Mutating a minibinder against a Methylobacterium glycoside hydrolase

The target was a glycoside hydrolase family protein from an unclassified Methylobacterium, possibly a single domain of it.

Target sequence: MLVKALGEFAGASVEKCITREILDPTYVAFLDLAYNIGSGAFCRSTVVRKFNAGDRRGACDALLLFNKAGGKVIPGLTARRERERALCLKGI

Starting binder sequence: MYSDEEAERIFSPVVKKLVREARARGENPSGTTFESEVDGRPVSIIILRNSSGSYDYLAFFNDSPPDPFLGEVEVQ

Here is the predicted structure of the unmutated complex.
Amino acid sequence: MLVKALGEFAGASVEKCITREILDPTYVAFLDLAYNIGSGAFCRSTVVRKFNAGDRRGACDALLLFNKAGGKVIPGLTARRERERALCLKGI
Amino acid sequence: MYSDEEAERIFSPVVKKLVREARARGENPSGTTFESEVDGRPVSIIILRNSSGSYDYLAFFNDSPPDPFLGEVEVQ
């Protein structure tokens, strides 16, 4: 149900690269990241690698890695990643 | 484009209204995507109730490239 509403945005198809059971809070957090960086970059990310390896907390923590633009930490990105991490942790 | 502060001001009341309407119908709003409208623009809002009793939500405008807003709200 959730997937259908968001799947209409072609760049946010995250379920194709997730290989373990995922709960809604974690899924929505991952979806928010994938919208921000693109599903290709998301699927190649440390977030997905850790999640698929069973390291769910490590995957949530890895969201924080995506806080830079042009090699600089951007406060707005950091704040967004912190909100995603908080939501992600609710589904582990 | 809305700033994070503007988006929260705009979406927070909409989410509260959707939650209250669902409760009035005896329904659980969690895990559902809602369709609504803000400033004449169609929006989709995903609402998740967390263990603290507040609600996380992801909201976005359907008529533009995805730039979702991730927020949290308490509903009385």

All structures and binding outcomes described here were predicted by computation, and none was measured in an experiment.

The first variant combined L48->F, on the binder's second strand, with D56->N, on its third, and gave a large predicted loss. L48 had rested against target D24, P25 and V28, while D56 had touched target L87 and formed a salt bridge with target K90. The variant could not be placed reliably on the target. Added bulk at 48 or the missing charge at 56 could each have contributed, and the starting design remained the parent sequence.

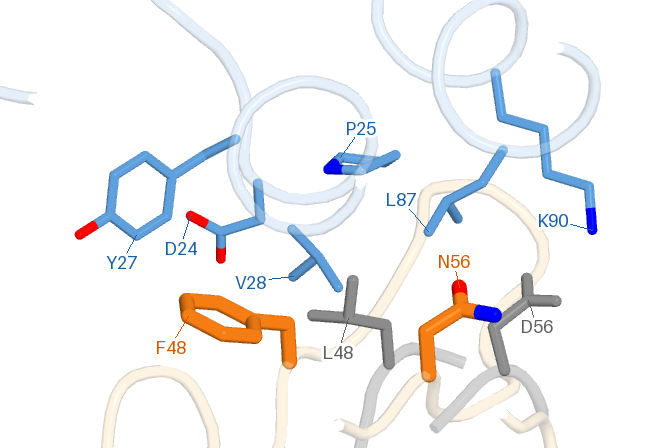
L48->F and D56->N near target D24, P25, V28, L87 and K90, with old side chains in gray, new ones in orange and target residues in blue. These views use one predicted model apiece and draw its polar contacts as dashes; the discussion ignores those that don't recur across predictions.

L70->I, on the fourth strand, was computed to be favorable. Isoleucine kept the leucine's backbone hydrogen bond to target R83 and its contacts with target R83, E84 and L87, and also reached target D32. Binder M1, Y2 and D4 picked up interactions with target R80 as well. Branching closer to the backbone suits a strand and may have seated this one better. The variant became the parent sequence.

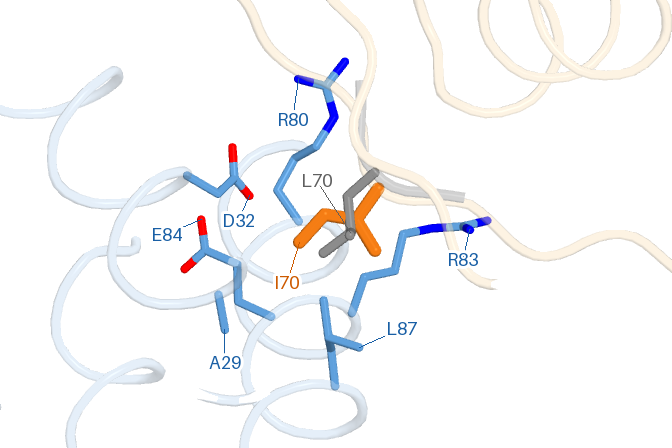
L70->I with target D32, R80, R83, E84 and L87.

A predicted gain followed from F60->R, on the third strand. The phenylalanine had lain against target F9 and Y35; arginine stayed against Y35 and hydrogen bonded to it. A flexible chain may fit beside these aromatics more easily than another rigid ring, although the contacts alone did not establish the cause. R60 was carried forward.

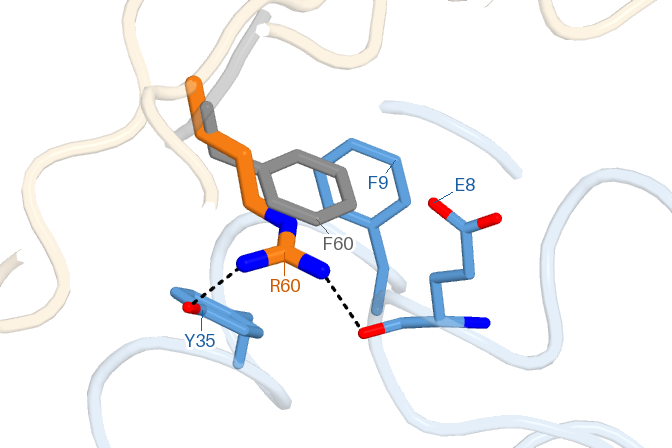
F60->R beside target F9 and Y35.

The variant with S64->N, in a loop, and P68->T, on the fourth strand, was expected to be a stronger binder. Neither residue at 64 made lasting contact with the target. P68 had touched target D32 and Y35, with a backbone hydrogen bond to target R80. Threonine preserved the Y35 and R80 interactions and added hydrogen bonds to target D32 and N36, while binder P66 lost target Y35 and binder D67 and F69 lost R80. A hydroxyl among these polar groups was a plausible benefit, but the mutations were not tested separately. Both entered the parent sequence.

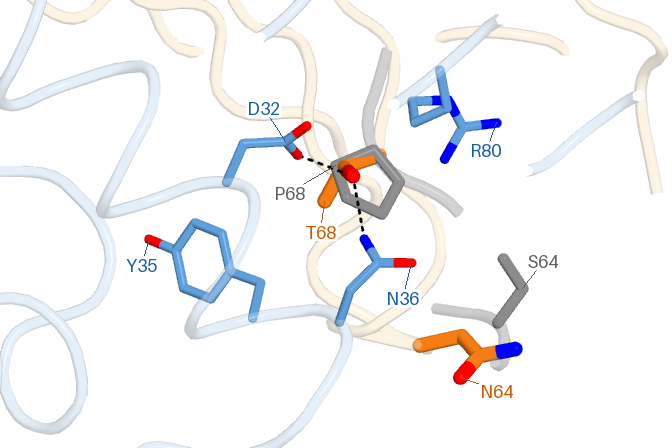
P68->T and S64->N, shown with target D32, Y35, N36 and R80.

L48->I was inferior by the score and was dropped. Isoleucine met the same target residues as leucine, D24, P25 and V28, though a salt bridge between binder E8 and target R83 disappeared elsewhere. With the local partners unchanged, the loss may have reflected shape: a branch next to the backbone perhaps fitted this patch less closely.

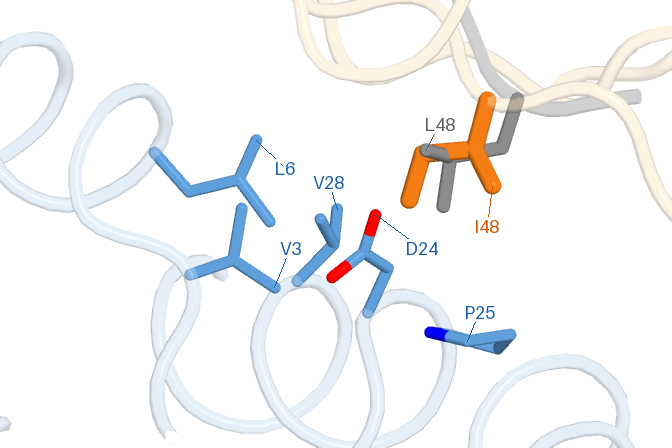
L48->I against target D24, P25 and V28.

A7->N, in the binder's helix, produced a predicted gain. Neither side chain engaged the target consistently. Elsewhere, binder F69 and I70 made contact with target R83 and L87, respectively, while the E8 salt bridge to target R83 and the T68 backbone hydrogen bond to target R80 were lost. These shifts offered no clear explanation, and any effect was presumably indirect. N7 was retained.

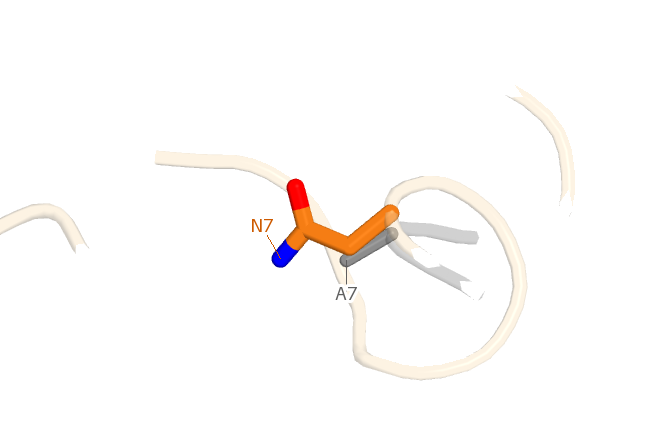
A7->N, with no target residue near enough to be drawn.

K17->E, farther along that helix, left predicted binding essentially unchanged. Both residues stayed clear of the target, which probably explained why reversing the charge mattered so little. The parent sequence kept K17.

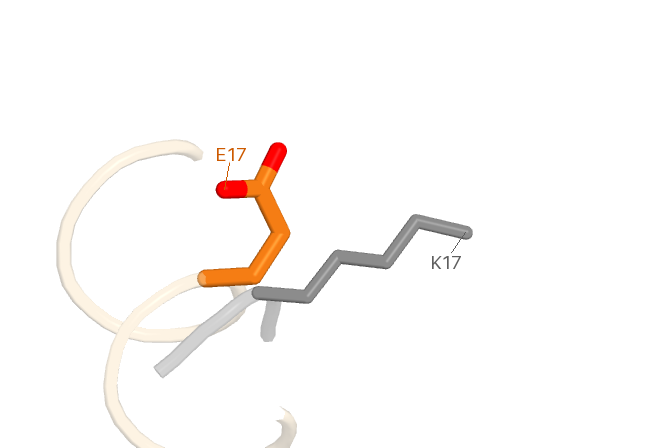
K17->E, with no target residue within drawing range.

L48->W was computed to be highly unfavorable. Tryptophan held on to target V28 but exchanged target D24 and P25 for L2 and L87. The indole was apparently too large to sit where leucine had, and its new hydrophobic partners did not compensate. L48 stayed.

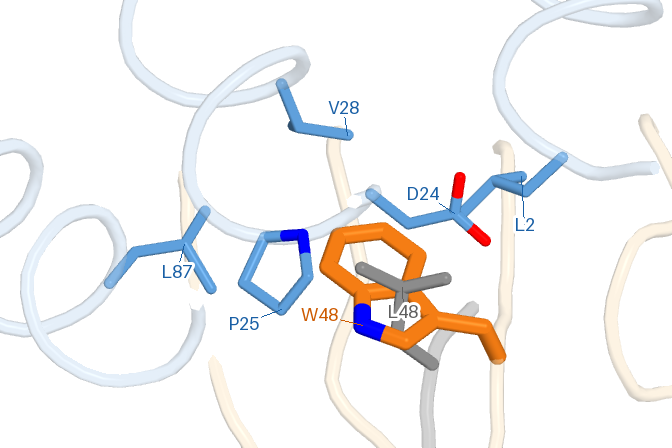
L48->W among target L2, D24, P25, V28 and L87.

With D56->E and R60->Q together on the third strand, the design was expected to be a much weaker binder. Glutamate reproduced the aspartate's contacts with target L87 and K90, including the salt bridge. In the current parent sequence, R60 lay against target F9 and Y35 and hydrogen bonded to the F9 backbone and to Y35; glutamine kept only a contact with Y35. Either those losses or the longer acid at 56 might have been responsible, and neither mutation was kept.

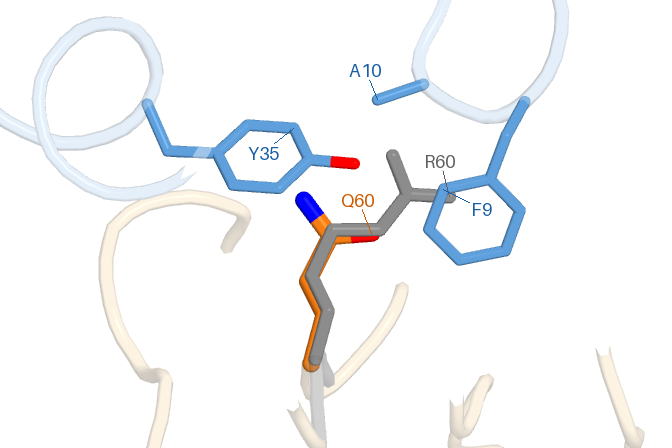
R60->Q from the D56->E variant, with target F9, A10 and Y35.

Pairing R60->Q with E35->V, on the binder's first strand, made no appreciable difference to the score. Binder position 35 had no persistent target contact before or after. This time Q60 touched both target F9 and Y35 and kept the Y35 hydrogen bond, and binder P65 also met Y35. Glutamine could therefore be tolerated at 60, which cast suspicion on D56->E in the previous variant without proving it responsible. The parent sequence was unchanged.

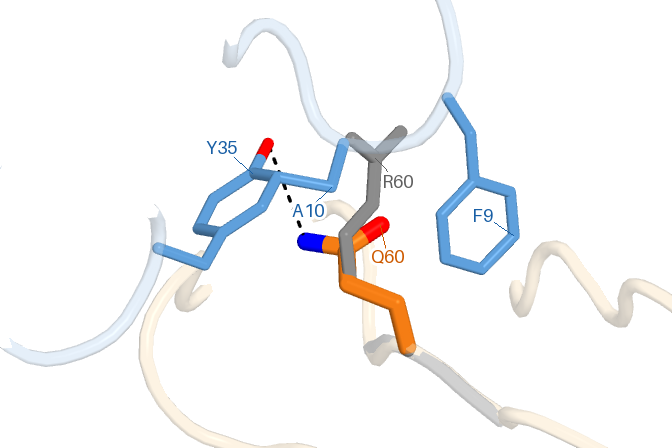
R60->Q from the E35->V variant, with target F9, A10 and Y35.

I46->Y, on the second strand, brought a predicted loss. Isoleucine had sat against target L6 and F9. Tyrosine kept L6, gave up F9, and extended to target V28 and a hydrogen bond with target D24, while binder L48 lost its own contact with V28. The ring seemed to intrude on its neighbor's space, at a cost the hydrogen bond did not repay. It was not adopted.

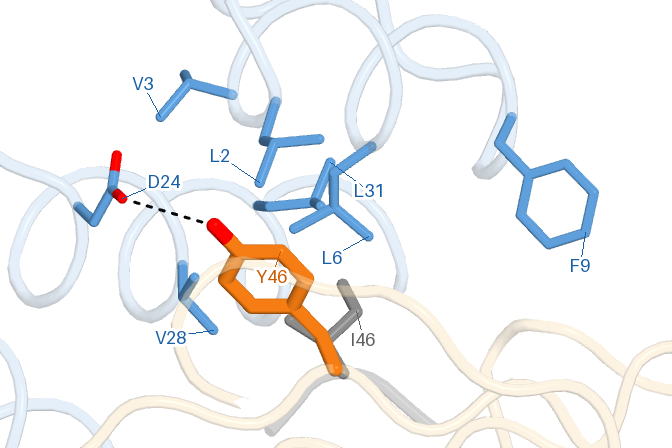
I46->Y with target L6, F9, D24 and V28.

L58->K, on the third strand, was far inferior by the score. Leucine had contacted target V28 and D32, and lysine added target L31 and Y35 but formed no salt bridge with D32. Despite the longer reach, it probably put an unpaired charge into a partly hydrophobic site that leucine filled better. The mutation was discarded.

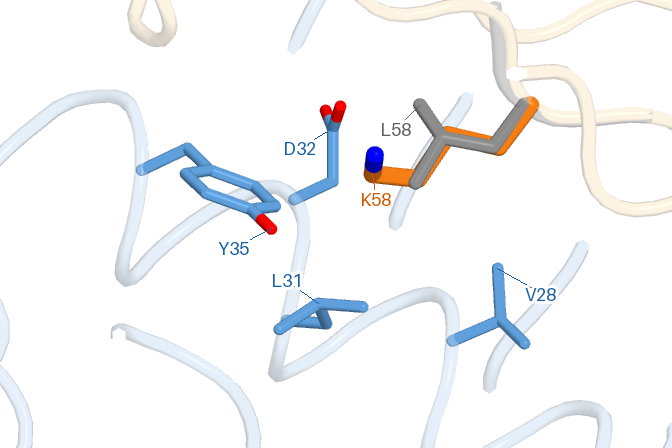
L58->K among target V28, L31, D32 and Y35.

T68->K caused a large predicted loss. In the parent sequence, threonine hydrogen bonded to target D32 and R80 and leaned on target Y35. With lysine there was no dependable binding arrangement from which to read new contacts. A long, positive side chain may have been too big for a site that had accepted proline and threonine, and unwelcome beside R80. T68 was preserved.

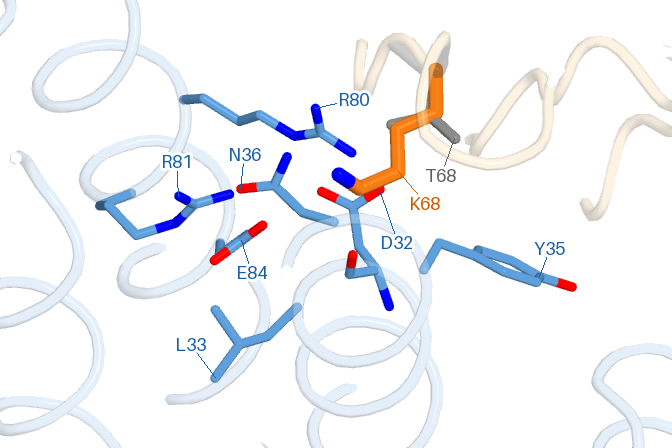
T68->K, with the variant superimposed on the earlier design's pose, near target D32, Y35, N36 and R80.

G31->R, on the first strand, together with L58->V was computed to be strongly unfavorable. Glycine had only grazed target L2, whereas arginine contacted target L6 and formed a salt bridge with target D24. Valine kept target V28 but traded target D32 for F9. The whole binder shifted: P65 gained interactions with target Y35 and D67 with target R80, but L48 lost target P25, T68 its hydrogen bond to R80, and I70 target L87. Extra bulk at 31, a shorter side chain at 58, or both may have unseated the sheet. Neither was carried forward.

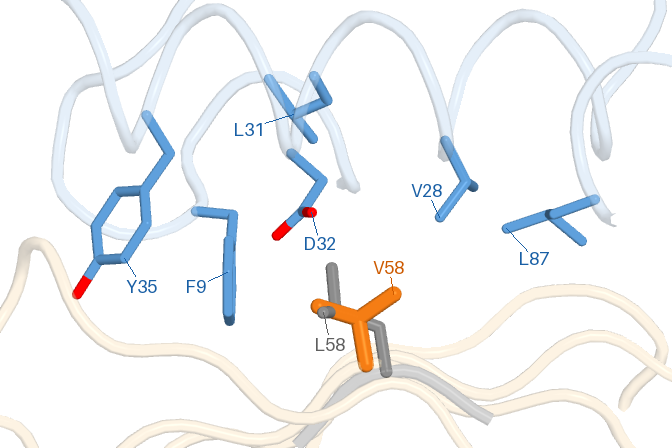
L58->V from the G31->R variant, with target F9, V28, L31 and D32.

T33->I, also on the first strand, was computed to be about neutral. Isoleucine maintained the threonine's contact with target F9 and added target A5. Either branched side chain seemed adequate here, and the extra hydrophobic surface brought no evident benefit, so T33 remained.

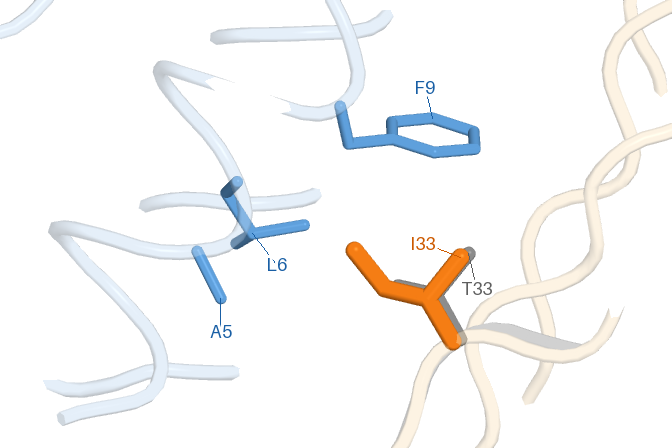
T33->I next to target A5, L6 and F9.

I46->V was expected to bind about as well as the parent sequence. Valine touched target L6 and F9 just as isoleucine had. Taken with the tyrosine result, this suggested that a compact aliphatic residue was sufficient and that the precise length mattered little. I46 was left in place.

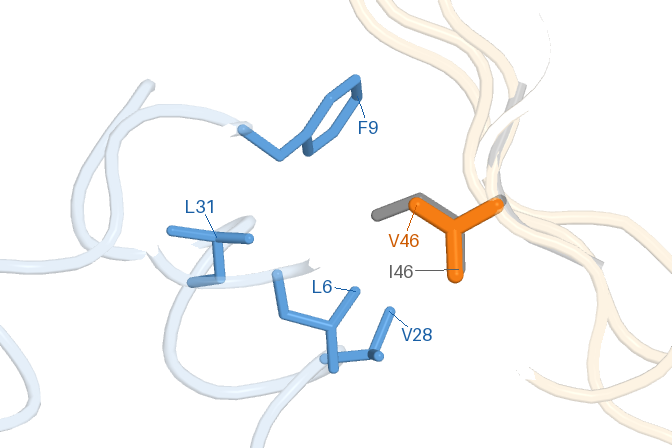
I46->V facing target L6 and F9.

L58->E gave what was expected to be a far weaker binder. The leucine's contacts with target V28 and D32 had no identifiable replacements, because the modelled placement was too uncertain. A carboxylate would be poorly solvated against V28 and repelled by D32. Since lysine had also fared badly, the site probably favored a nonpolar side chain over either charge, and L58 was kept.

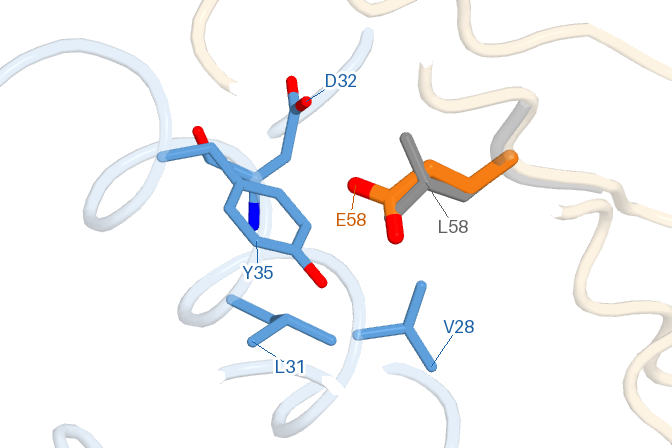
L58->E, with the variant overlaid on the earlier design's pose, near target V28, L31, D32 and Y35.

R60->M scored roughly level with the parent sequence. Methionine lay against target A10 and Y35 without the arginine's hydrogen bonds, and binder E35 came into contact with target F9. Neither the positive charge nor those hydrogen bonds thus appeared essential. What arginine, glutamine and methionine shared was a flexible, unbranched stem able to lie along Y35. R60 stayed in the design.

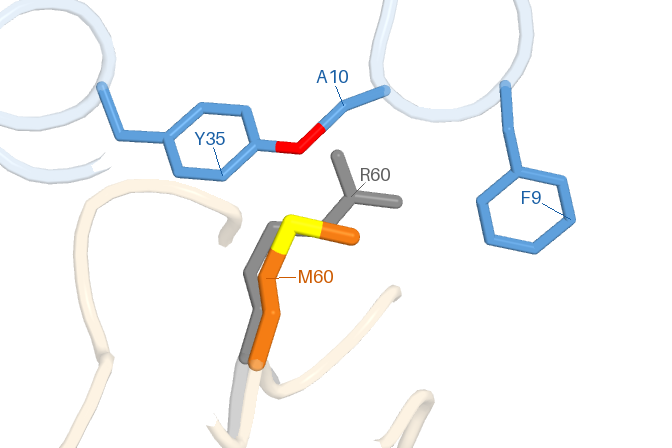
R60->M beside target F9, A10 and Y35.

L48->F on its own led to a large predicted loss. Phenylalanine retained target P25 and V28 but left target D24 for L87, and binder E8 regained its salt bridge with target R83. As with tryptophan, the ring seemed too bulky for the leucine's place. This mutation might have sufficed to explain the first variant's result, leaving the effect of D56->N unknown. It was not kept.

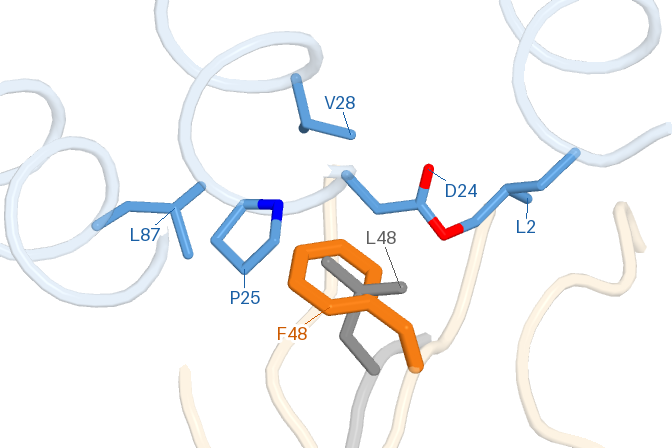
L48->F with target D24, P25, V28 and L87.

The best design overall was the parent sequence carrying A7->N, F60->R, S64->N, P68->T and L70->I. It was far superior to the starting design by the score, and its interface was predicted with confidence.

Final binder sequence: MYSDEENERIFSPVVKKLVREARARGENPSGTTFESEVDGRPVSIIILRNSSGSYDYLARFNDNPPDTFIGEVEVQ

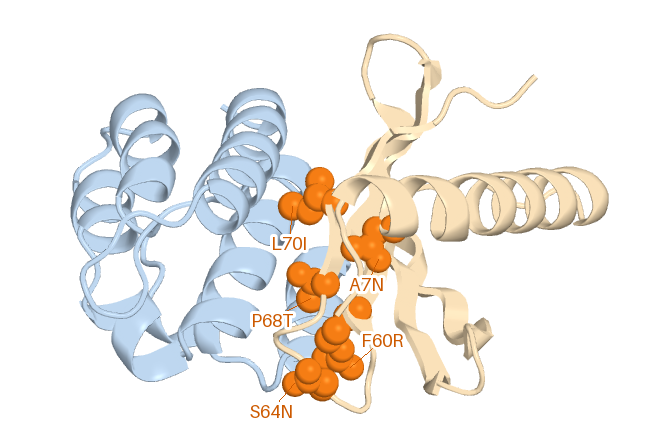
The whole final complex, with the target in pale blue, the binder in pale orange and the side chains that differ from the start as orange spheres.

The predictions favored a binder that laid its sheet across the target's helices, with closely fitting aliphatic side chains at the center. Leucine was preferred at binder 48, against target D24, P25 and V28, and at 58, against target V28 and D32. Isoleucine or valine suited 46, facing target L6 and F9, and threonine or isoleucine suited 33. Isoleucine was favored at 70, among target D32, R83, E84 and L87. Beside target Y35, position 60 did well with a flexible arginine or methionine, while 68 suited a small residue, with threonine offering hydrogen bonds to target D32 and R80. Binder D4 paired with target R83, and D56 and E72 with target K90, although these salt bridges were never tested in isolation.

The predictions argued against aromatic rings at 48, and less strongly against isoleucine there or tyrosine at 46. They also disfavored either charge at 58, lysine at 68, and G31->R combined with L58->V. Reaching more target residues was not enough when it came with a poorer fit at these central positions.